# Mutating a minibinder against a sigma factor 70 region 4 protein

The target is the RNA polymerase sigma factor 70 region 4 type 2 domain-containing protein from Micrococcales.

Target sequence, possibly a single domain: MRPEERVAFVLHDMFSVPFAEIAAVIGTSEAAAKMAAGWARRKVKDTPPPSGGLSQRRAVVDAFLTAARLGDFDALLHFLDPGLTWHRSNARGHMVRMGANEVLAAIRRGDPDRIEVRKVNVNGEPGLLVLTASGHRLGLMACTEADCRLVGIASITSRKLLERLRLPGQ

Starting minibinder sequence: SDEEFKQMVKKLSKPVIEGIKEVKKKEGDKASKPVNIFVFQVGENEVTVIVQFKSGLIATFELEEDEKNGKFKIIKMTIDDEIDEQ

Predicted complex (target, then binder):
Amino acid sequence: MRPEERVAFVLHDMFSVPFAEIAAVIGTSEAAAKMAAGWARRKVKDTPPPSGGLSQRRAVVDAFLTAARLGDFDALLHFLDPGLTWHRSNARGHMVRMGANEVLAAIRRGDPDRIEVRKVNVNGEPGLLVLTASGHRLGLMACTEADCRLVGIASITSRKLLERLRLPGQ
Amino acid sequence: SDEEFKQMVKKLSKPVIEGIKEVKKKEGDKASKPVNIFVFQVGENEVTVIVQFKSGLIATFELEEDEKNGKFKIIKMTIDDEIDEQ
Repeated sequence: MRPEERVAFVLHDMFSVPFAEIAAVIGTSEAAAKMAAGWARRKVKDTPPPSGGLSQRRAVVDAFLTAARLGDFDALLHFLDPGLTWHRSNARGHMVRMGANEVLAAIRRGDPDRIEVRKVNVNGEPGLLVLTASGHRLGLMACTEADCRLVGIASITSRKLLERLRLPGQ
Repeated sequence: SDEEFKQMVKKLSKPVIEGIKEVKKKEGDKASKPVNIFVFQVGENEVTVIVQFKSGLIATFELEEDEKNGKFKIIKMTIDDEIDEQ
């Protein structure tokens, strides 16, 4: 999913922003904003959530966390969709990484004795907060689940922002 | 609940759009393309919205709901850069 498609969908479907205003925000025509939101909505709808709703989505994130803590890479592969997108940012800007291997590589590089992962709500959905053992925040992950797998991750890694950010239940 | 969260987010549309327009005015090309939006309900009447831009710019809007009219307003706006440490 392209970033502008995701933003158009979120602004329209979640925030109820008219397409004329979305077009101004993302720097495109109203027709293009409608098309972008339509494509994103089709992708979400073609990968529907589990019938259990929010509690089932929480269970998937919990199972993923357990597998990650155990280093159970076979289980991790079952919870990561092969087409997973990882929306990341750095000093050069925002990028999208494709595939589960980037997530697996990040888990392998992590030291479970030096890293803690806590659950937090992001966008009304289950998300993850990554910390050092001393409590310094390293990253915040918004997770998108479909069909009992993670299909998307969007991360915040700005240390200045993370240090001051108020989070639900934190 | 899911429905309460959805209703709350609809109330955020006007102040969030105005906030994004203000960030574009201050930052120019760095704020031309928003690429992600994060919403955190941090209290009953308190919401934080984070907007990531393609440039790596991040805008944070802290909003409070006015109990008299039920409308949210931005009480604080912060602009940061997203930096990949490694």

All structures and binding effects described here come from computational prediction rather than laboratory measurement.

1. Our model suggests that tyrosine in place of the binder's Thr60 hinders recognition of the target. This third-strand threonine rests against target Leu161, whereas tyrosine packs against and hydrogen-bonds to target Arg164. The binder also loses hydrogen bonds to the backbone of target His94 and Ser158, so the bulky ring may disturb the wider fit. The parent sequence is kept.

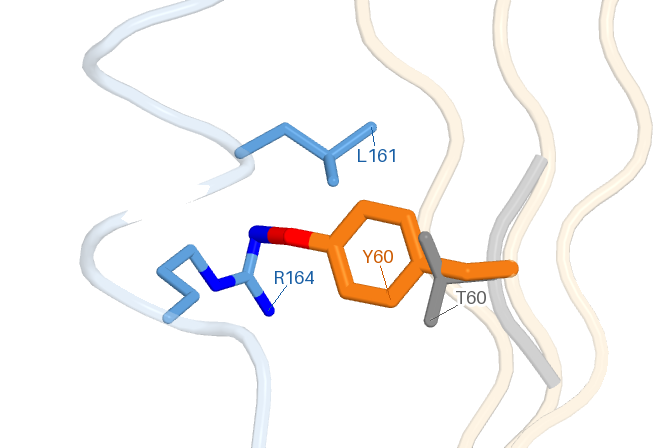
Tyrosine in place of binder Thr60 near target Leu161 and Arg164, with the old side chain gray, the new one orange and target residues blue. Dashes in these pictures mark polar contacts in a single prediction; some don't hold up in repeat predictions, and the text doesn't count them.

2. When aspartate is introduced in place of Glu46, in the binder's second strand, predicted binding holds steady. Both acids form a salt bridge with target Arg166, so the shorter one apparently reaches far enough. The parent keeps glutamate.

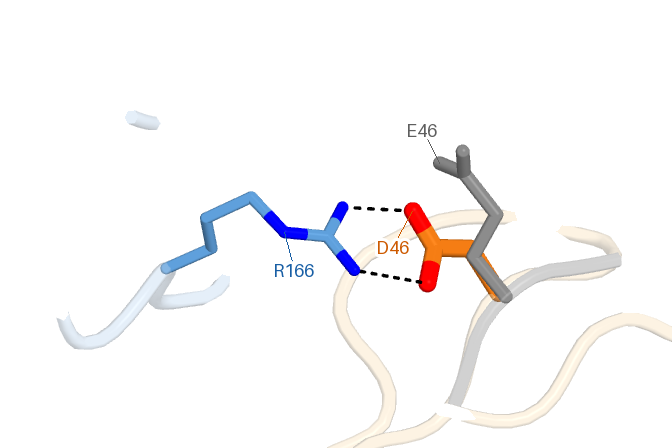
Aspartate in place of binder Glu46, beside target Arg166.

3. With alanine in place of Val16, in the binder's first helix, computed binding stays level. Alanine still touches target Phe15, suggesting that valine's extra methyl groups contribute little. The mutation is not carried forward.

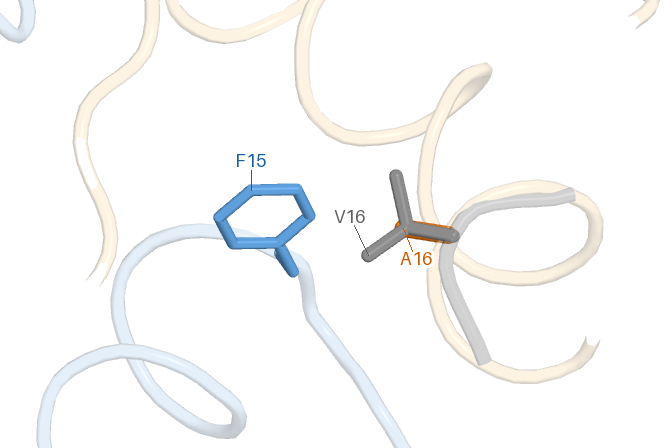
Alanine in place of binder Val16, beside target Phe15.

4. A mutant with methionine in place of binder Val9 and glutamate in place of Phe40 ties with the parent sequence in predicted binding. Methionine keeps the helix against target Met14 and Phe15. In the first strand, glutamate gives up the ring's contacts with target Val122, Leu140, Leu167 and Pro168, retains Leu165, and hydrogen-bonds to the Arg166 backbone. The binder shifts and forms a backbone hydrogen bond between its Gln41 and target Asn121, which may offset the lost packing. Neither mutation is kept.

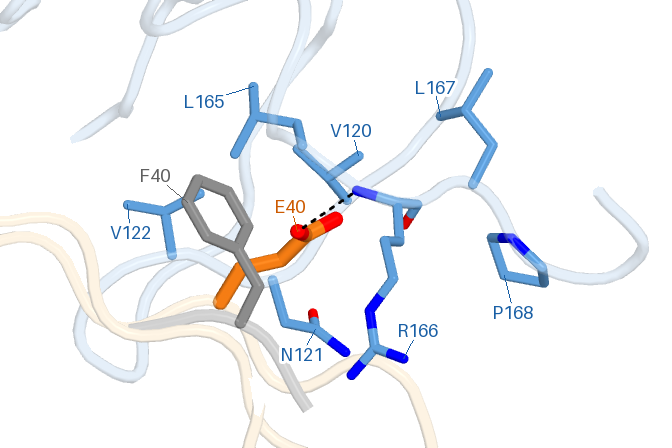
Glutamate in place of binder Phe40, among target Val122, Leu165, Arg166, Leu167 and Pro168.

5. Aspartate in place of the binder's Glu85 is likely neutral for binding. Glutamate in this terminal loop has no lasting contact with the target, and aspartate only grazes target Arg159. The parent is unchanged.

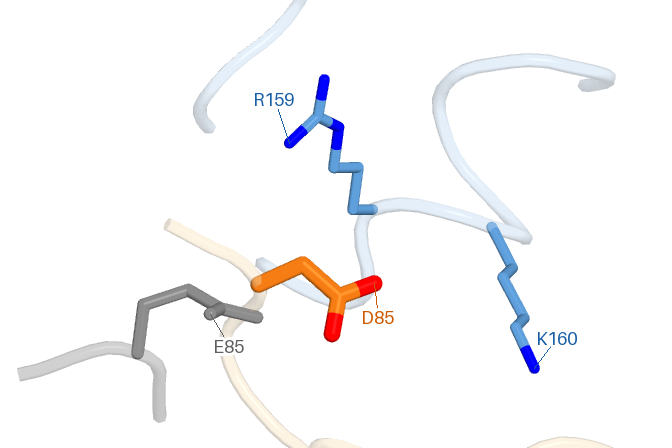
Aspartate in place of binder Glu85 near target Arg159 and Lys160, with the old binder superimposed on the new pose.

6. Valine in place of Ile37, in the binder's first strand, keeps predicted affinity at the parent's level. The smaller side chain loses target Leu11 but still meets Phe15, and its backbone hydrogen-bonds to target Asn123. The Leu11 contact seems dispensable, but isoleucine stays in the parent.

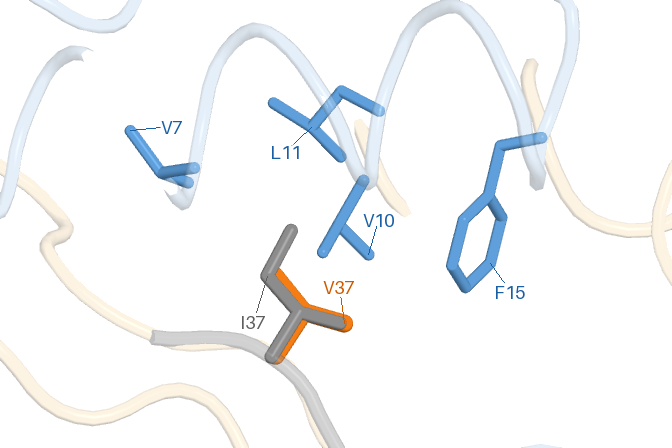
Valine in place of binder Ile37, near target Leu11 and Phe15.

7. Our model suggests that asparagine in place of binder Phe38, together with tryptophan in place of Glu46, weakens recognition. The first-strand phenylalanine covers a hydrophobic patch of target Val122, Ala142, Ala154 and Ile156, which asparagine abandons for a hydrogen bond to Asn123. Tryptophan lies against target Arg166 but cannot form a salt bridge, and the binder shifts. Either loss could be responsible, and both mutations are dropped.

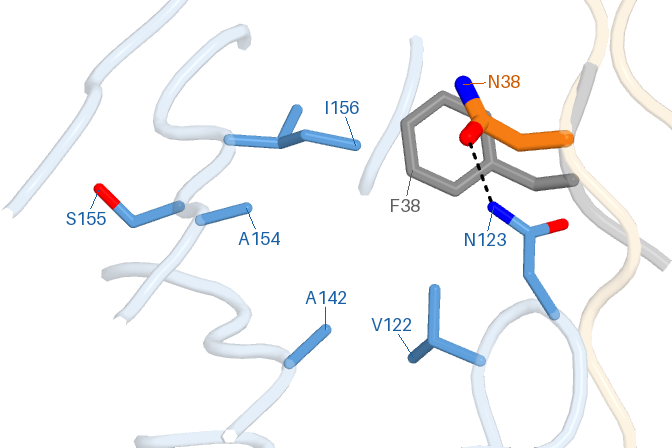
Asparagine in place of binder Phe38, near target Val122, Asn123, Ala142, Ala154 and Ile156.

8. When tyrosine is introduced in place of Asp2, at the start of the binder's first helix, modelled binding is about the same. A salt bridge with target Arg57 gives way to packing against target Gly124. The salt bridge appears replaceable, though the parent retains it.

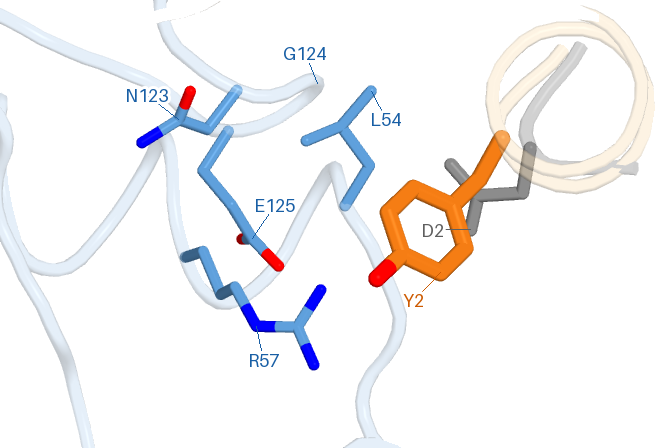
Tyrosine in place of binder Asp2, near target Arg57 and Gly124.

9. With tyrosine in place of binder Phe5 and proline in place of Ser32, predicted binding stays level. The helical tyrosine preserves contacts with target Met14, Asn123 and Gly124 and adds a hydrogen bond to the Gly124 backbone. Serine only brushes target Val25 and Ile26, and proline makes no consistent contact. The added bond brings no evident net gain, and neither mutation is adopted.

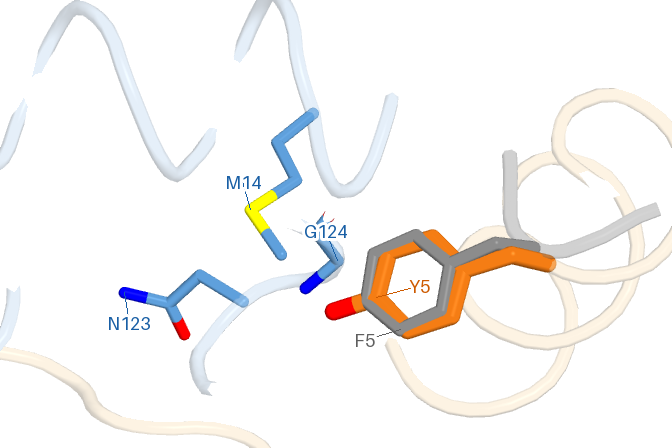
Tyrosine in place of binder Phe5, beside target Met14, Asn123 and Gly124.

10. Methionine in place of binder Val16, compared with the parent sequence, gives a tie in computed binding. The longer chain reaches target Leu11 as well as Phe15. Since alanine is also tolerated, this position seems fairly indifferent to the size of a nonpolar side chain. Valine remains.

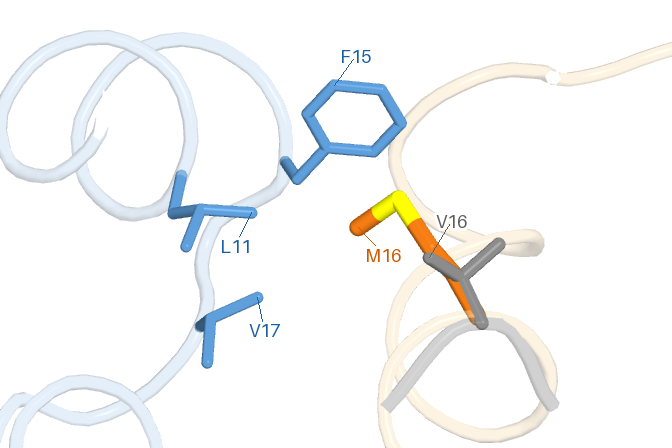
Methionine in place of binder Val16, near target Leu11 and Phe15.

11. Leucine in place of binder Val39, combined with asparagine in place of Asp81, is likely beneficial for binding. Leucine preserves the first strand's backbone hydrogen bonds to target Asn123 and extends its packing from Phe15 to Met14. In the fourth strand, aspartate scarcely meets target Ser158, and asparagine has no stable contact. Fuller hydrophobic packing is a plausible cause, but neither mutation is tested alone. This mutant becomes the parent sequence.

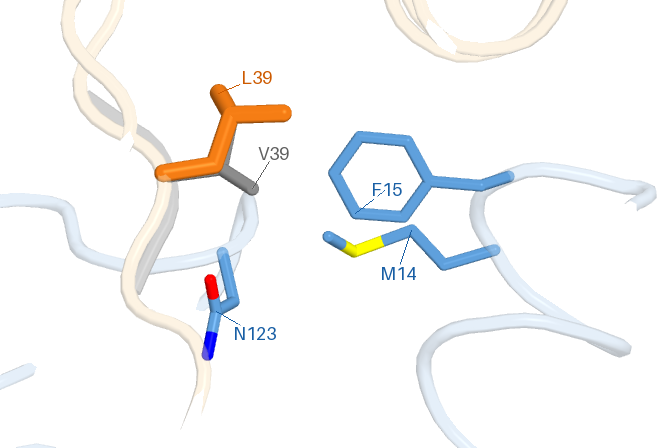
Leucine in place of binder Val39, beside target Met14, Phe15 and Asn123.

12. With the new parent as the baseline, tyrosine in place of binder Pro34 and aspartate in place of Ile83 lower predicted affinity. Both lie in loops. Proline nestles against target Val7, Val25 and Ile26, of which tyrosine keeps only Val25. Isoleucine rests on target Ala91, which aspartate hardly reaches. Reduced nonpolar packing at either site could explain the decline, and the mutant is set aside.

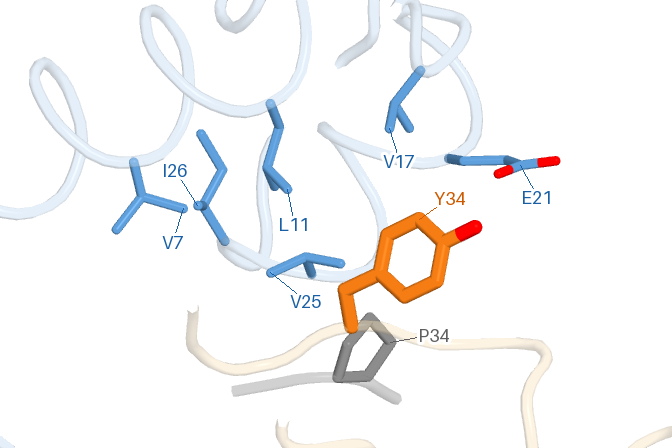
Tyrosine in place of binder Pro34, near target Val7, Val25 and Ile26.

13. Our model suggests that alanine in place of the binder's Val9 does not affect recognition. Alanine keeps target Met14 but loses Phe15. Along the same helix, binder Phe5 regains target Met14 and binder Ser13 meets target Val17, perhaps compensating. The parent keeps valine.

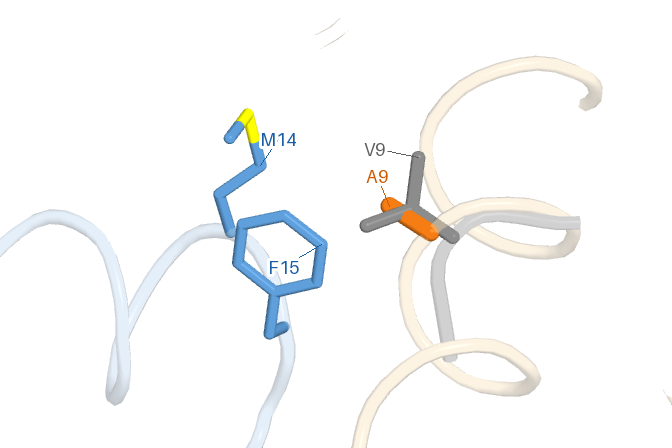
Alanine in place of binder Val9, near target Met14 and Phe15.

14. When tyrosine in place of binder Phe38 and isoleucine in place of Val42 are introduced, predicted binding holds steady. Tyrosine leaves target Val122, Ala142 and Ala154 but packs against Ile156 and Leu161, while isoleucine meets target Arg166 just as valine does. Unlike asparagine at position 38, the ring retains hydrophobic contact, which may explain why it is tolerated. Neither mutation is retained.

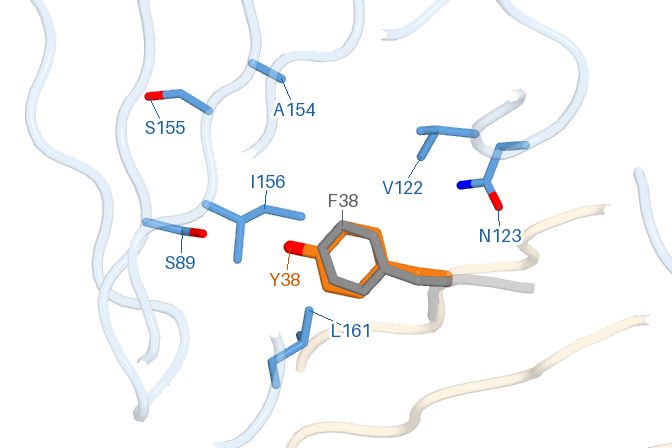
Tyrosine in place of binder Phe38, near target Val122, Ala154, Ile156 and Leu161.

15. With arginine in place of the binder's Ile37, computed binding rises. In this parent, isoleucine contacts target Val10, Leu11 and Phe15. Arginine keeps Phe15 and the backbone hydrogen bond to Asn123, packs along Met14 and Asn123, and adds hydrogen bonds to Asn123 and the Met14 backbone. A long nonpolar stem with a polar tip seems to suit this mixed surface, offering bonds that the isoleucine and valine side chains cannot. This mutant becomes the parent sequence.

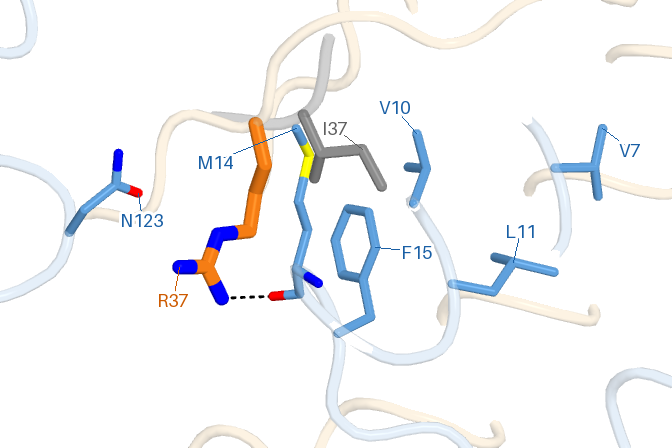
Arginine in place of binder Ile37, near target Val10, Leu11, Met14, Phe15 and Asn123.

16. Against a mutant with alanine in place of binder Val9 and threonine in place of Gln52, the parent sequence has a large advantage in predicted binding. Alanine only skims target Met14 and Phe15. The second-strand glutamine packs against target Met95 and hydrogen-bonds to the Ser155 backbone, whereas the shorter threonine merely touches Ile156. Binder Lys54 also loses its hydrogen bonds to the Met95 backbone. Alanine alone is neutral in an earlier parent, so threonine is the likelier cause, although it is not tested separately. Both mutations are dropped.

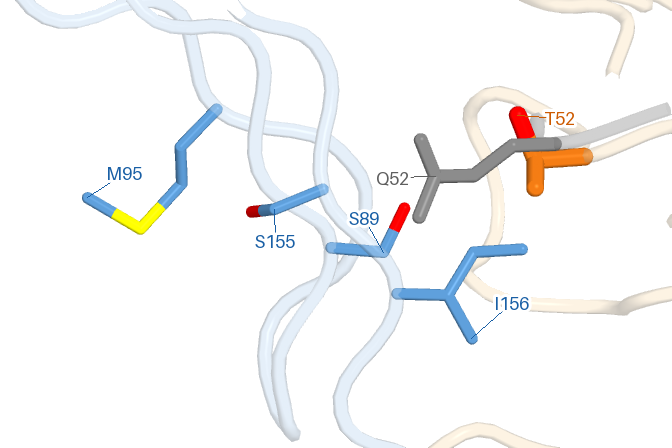
Threonine in place of binder Gln52, near target Met95, Ser155 and Ile156.

The best design is mutant 15, which carries arginine in place of Ile37, leucine in place of Val39 and asparagine in place of Asp81. It is predicted to bind far better than the starting design, with a confidently modelled interface.

Final sequence: SDEEFKQMVKKLSKPVIEGIKEVKKKEGDKASKPVNRFLFQVGENEVTVIVQFKSGLIATFELEEDEKNGKFKIIKMTIDNEIDEQ

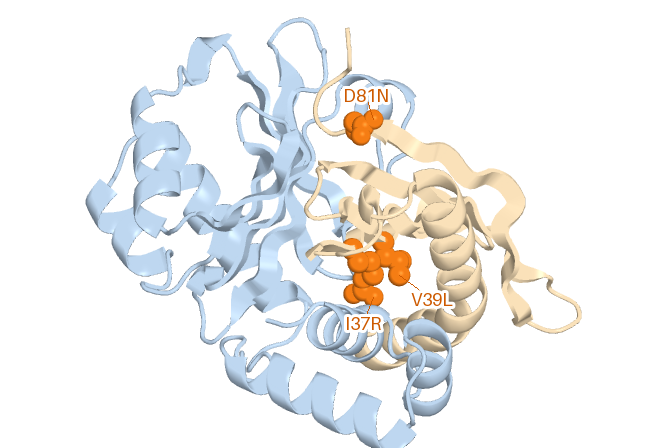
The final complex, with the target pale blue, the binder pale orange and the side chains that differ from the start as orange spheres.

The predictions favor a binder whose first strand hydrogen-bonds through its backbone to target Asn123, with arginine at position 37 reaching Asn123 and the Met14 backbone. They also favor leucine at binder position 39, though only as tested together with asparagine at 81. An aromatic ring at binder position 38 suits the hydrophobic surface around target Ile156. Glutamine at binder position 52 appears to supply the reach needed for the backbone of target Ser155, and either acid at 46 pairs with target Arg166.

Binder positions 2, 16 and 85 accept the mutations tried with little predicted effect. The models argue against tyrosine at binder position 60. With less certainty, because these mutations come in pairs, they also argue against shortening binder Gln52, removing the ring at 38 along with the acid at 46, or giving up the nonpolar loop contacts of binder Pro34 and Ile83.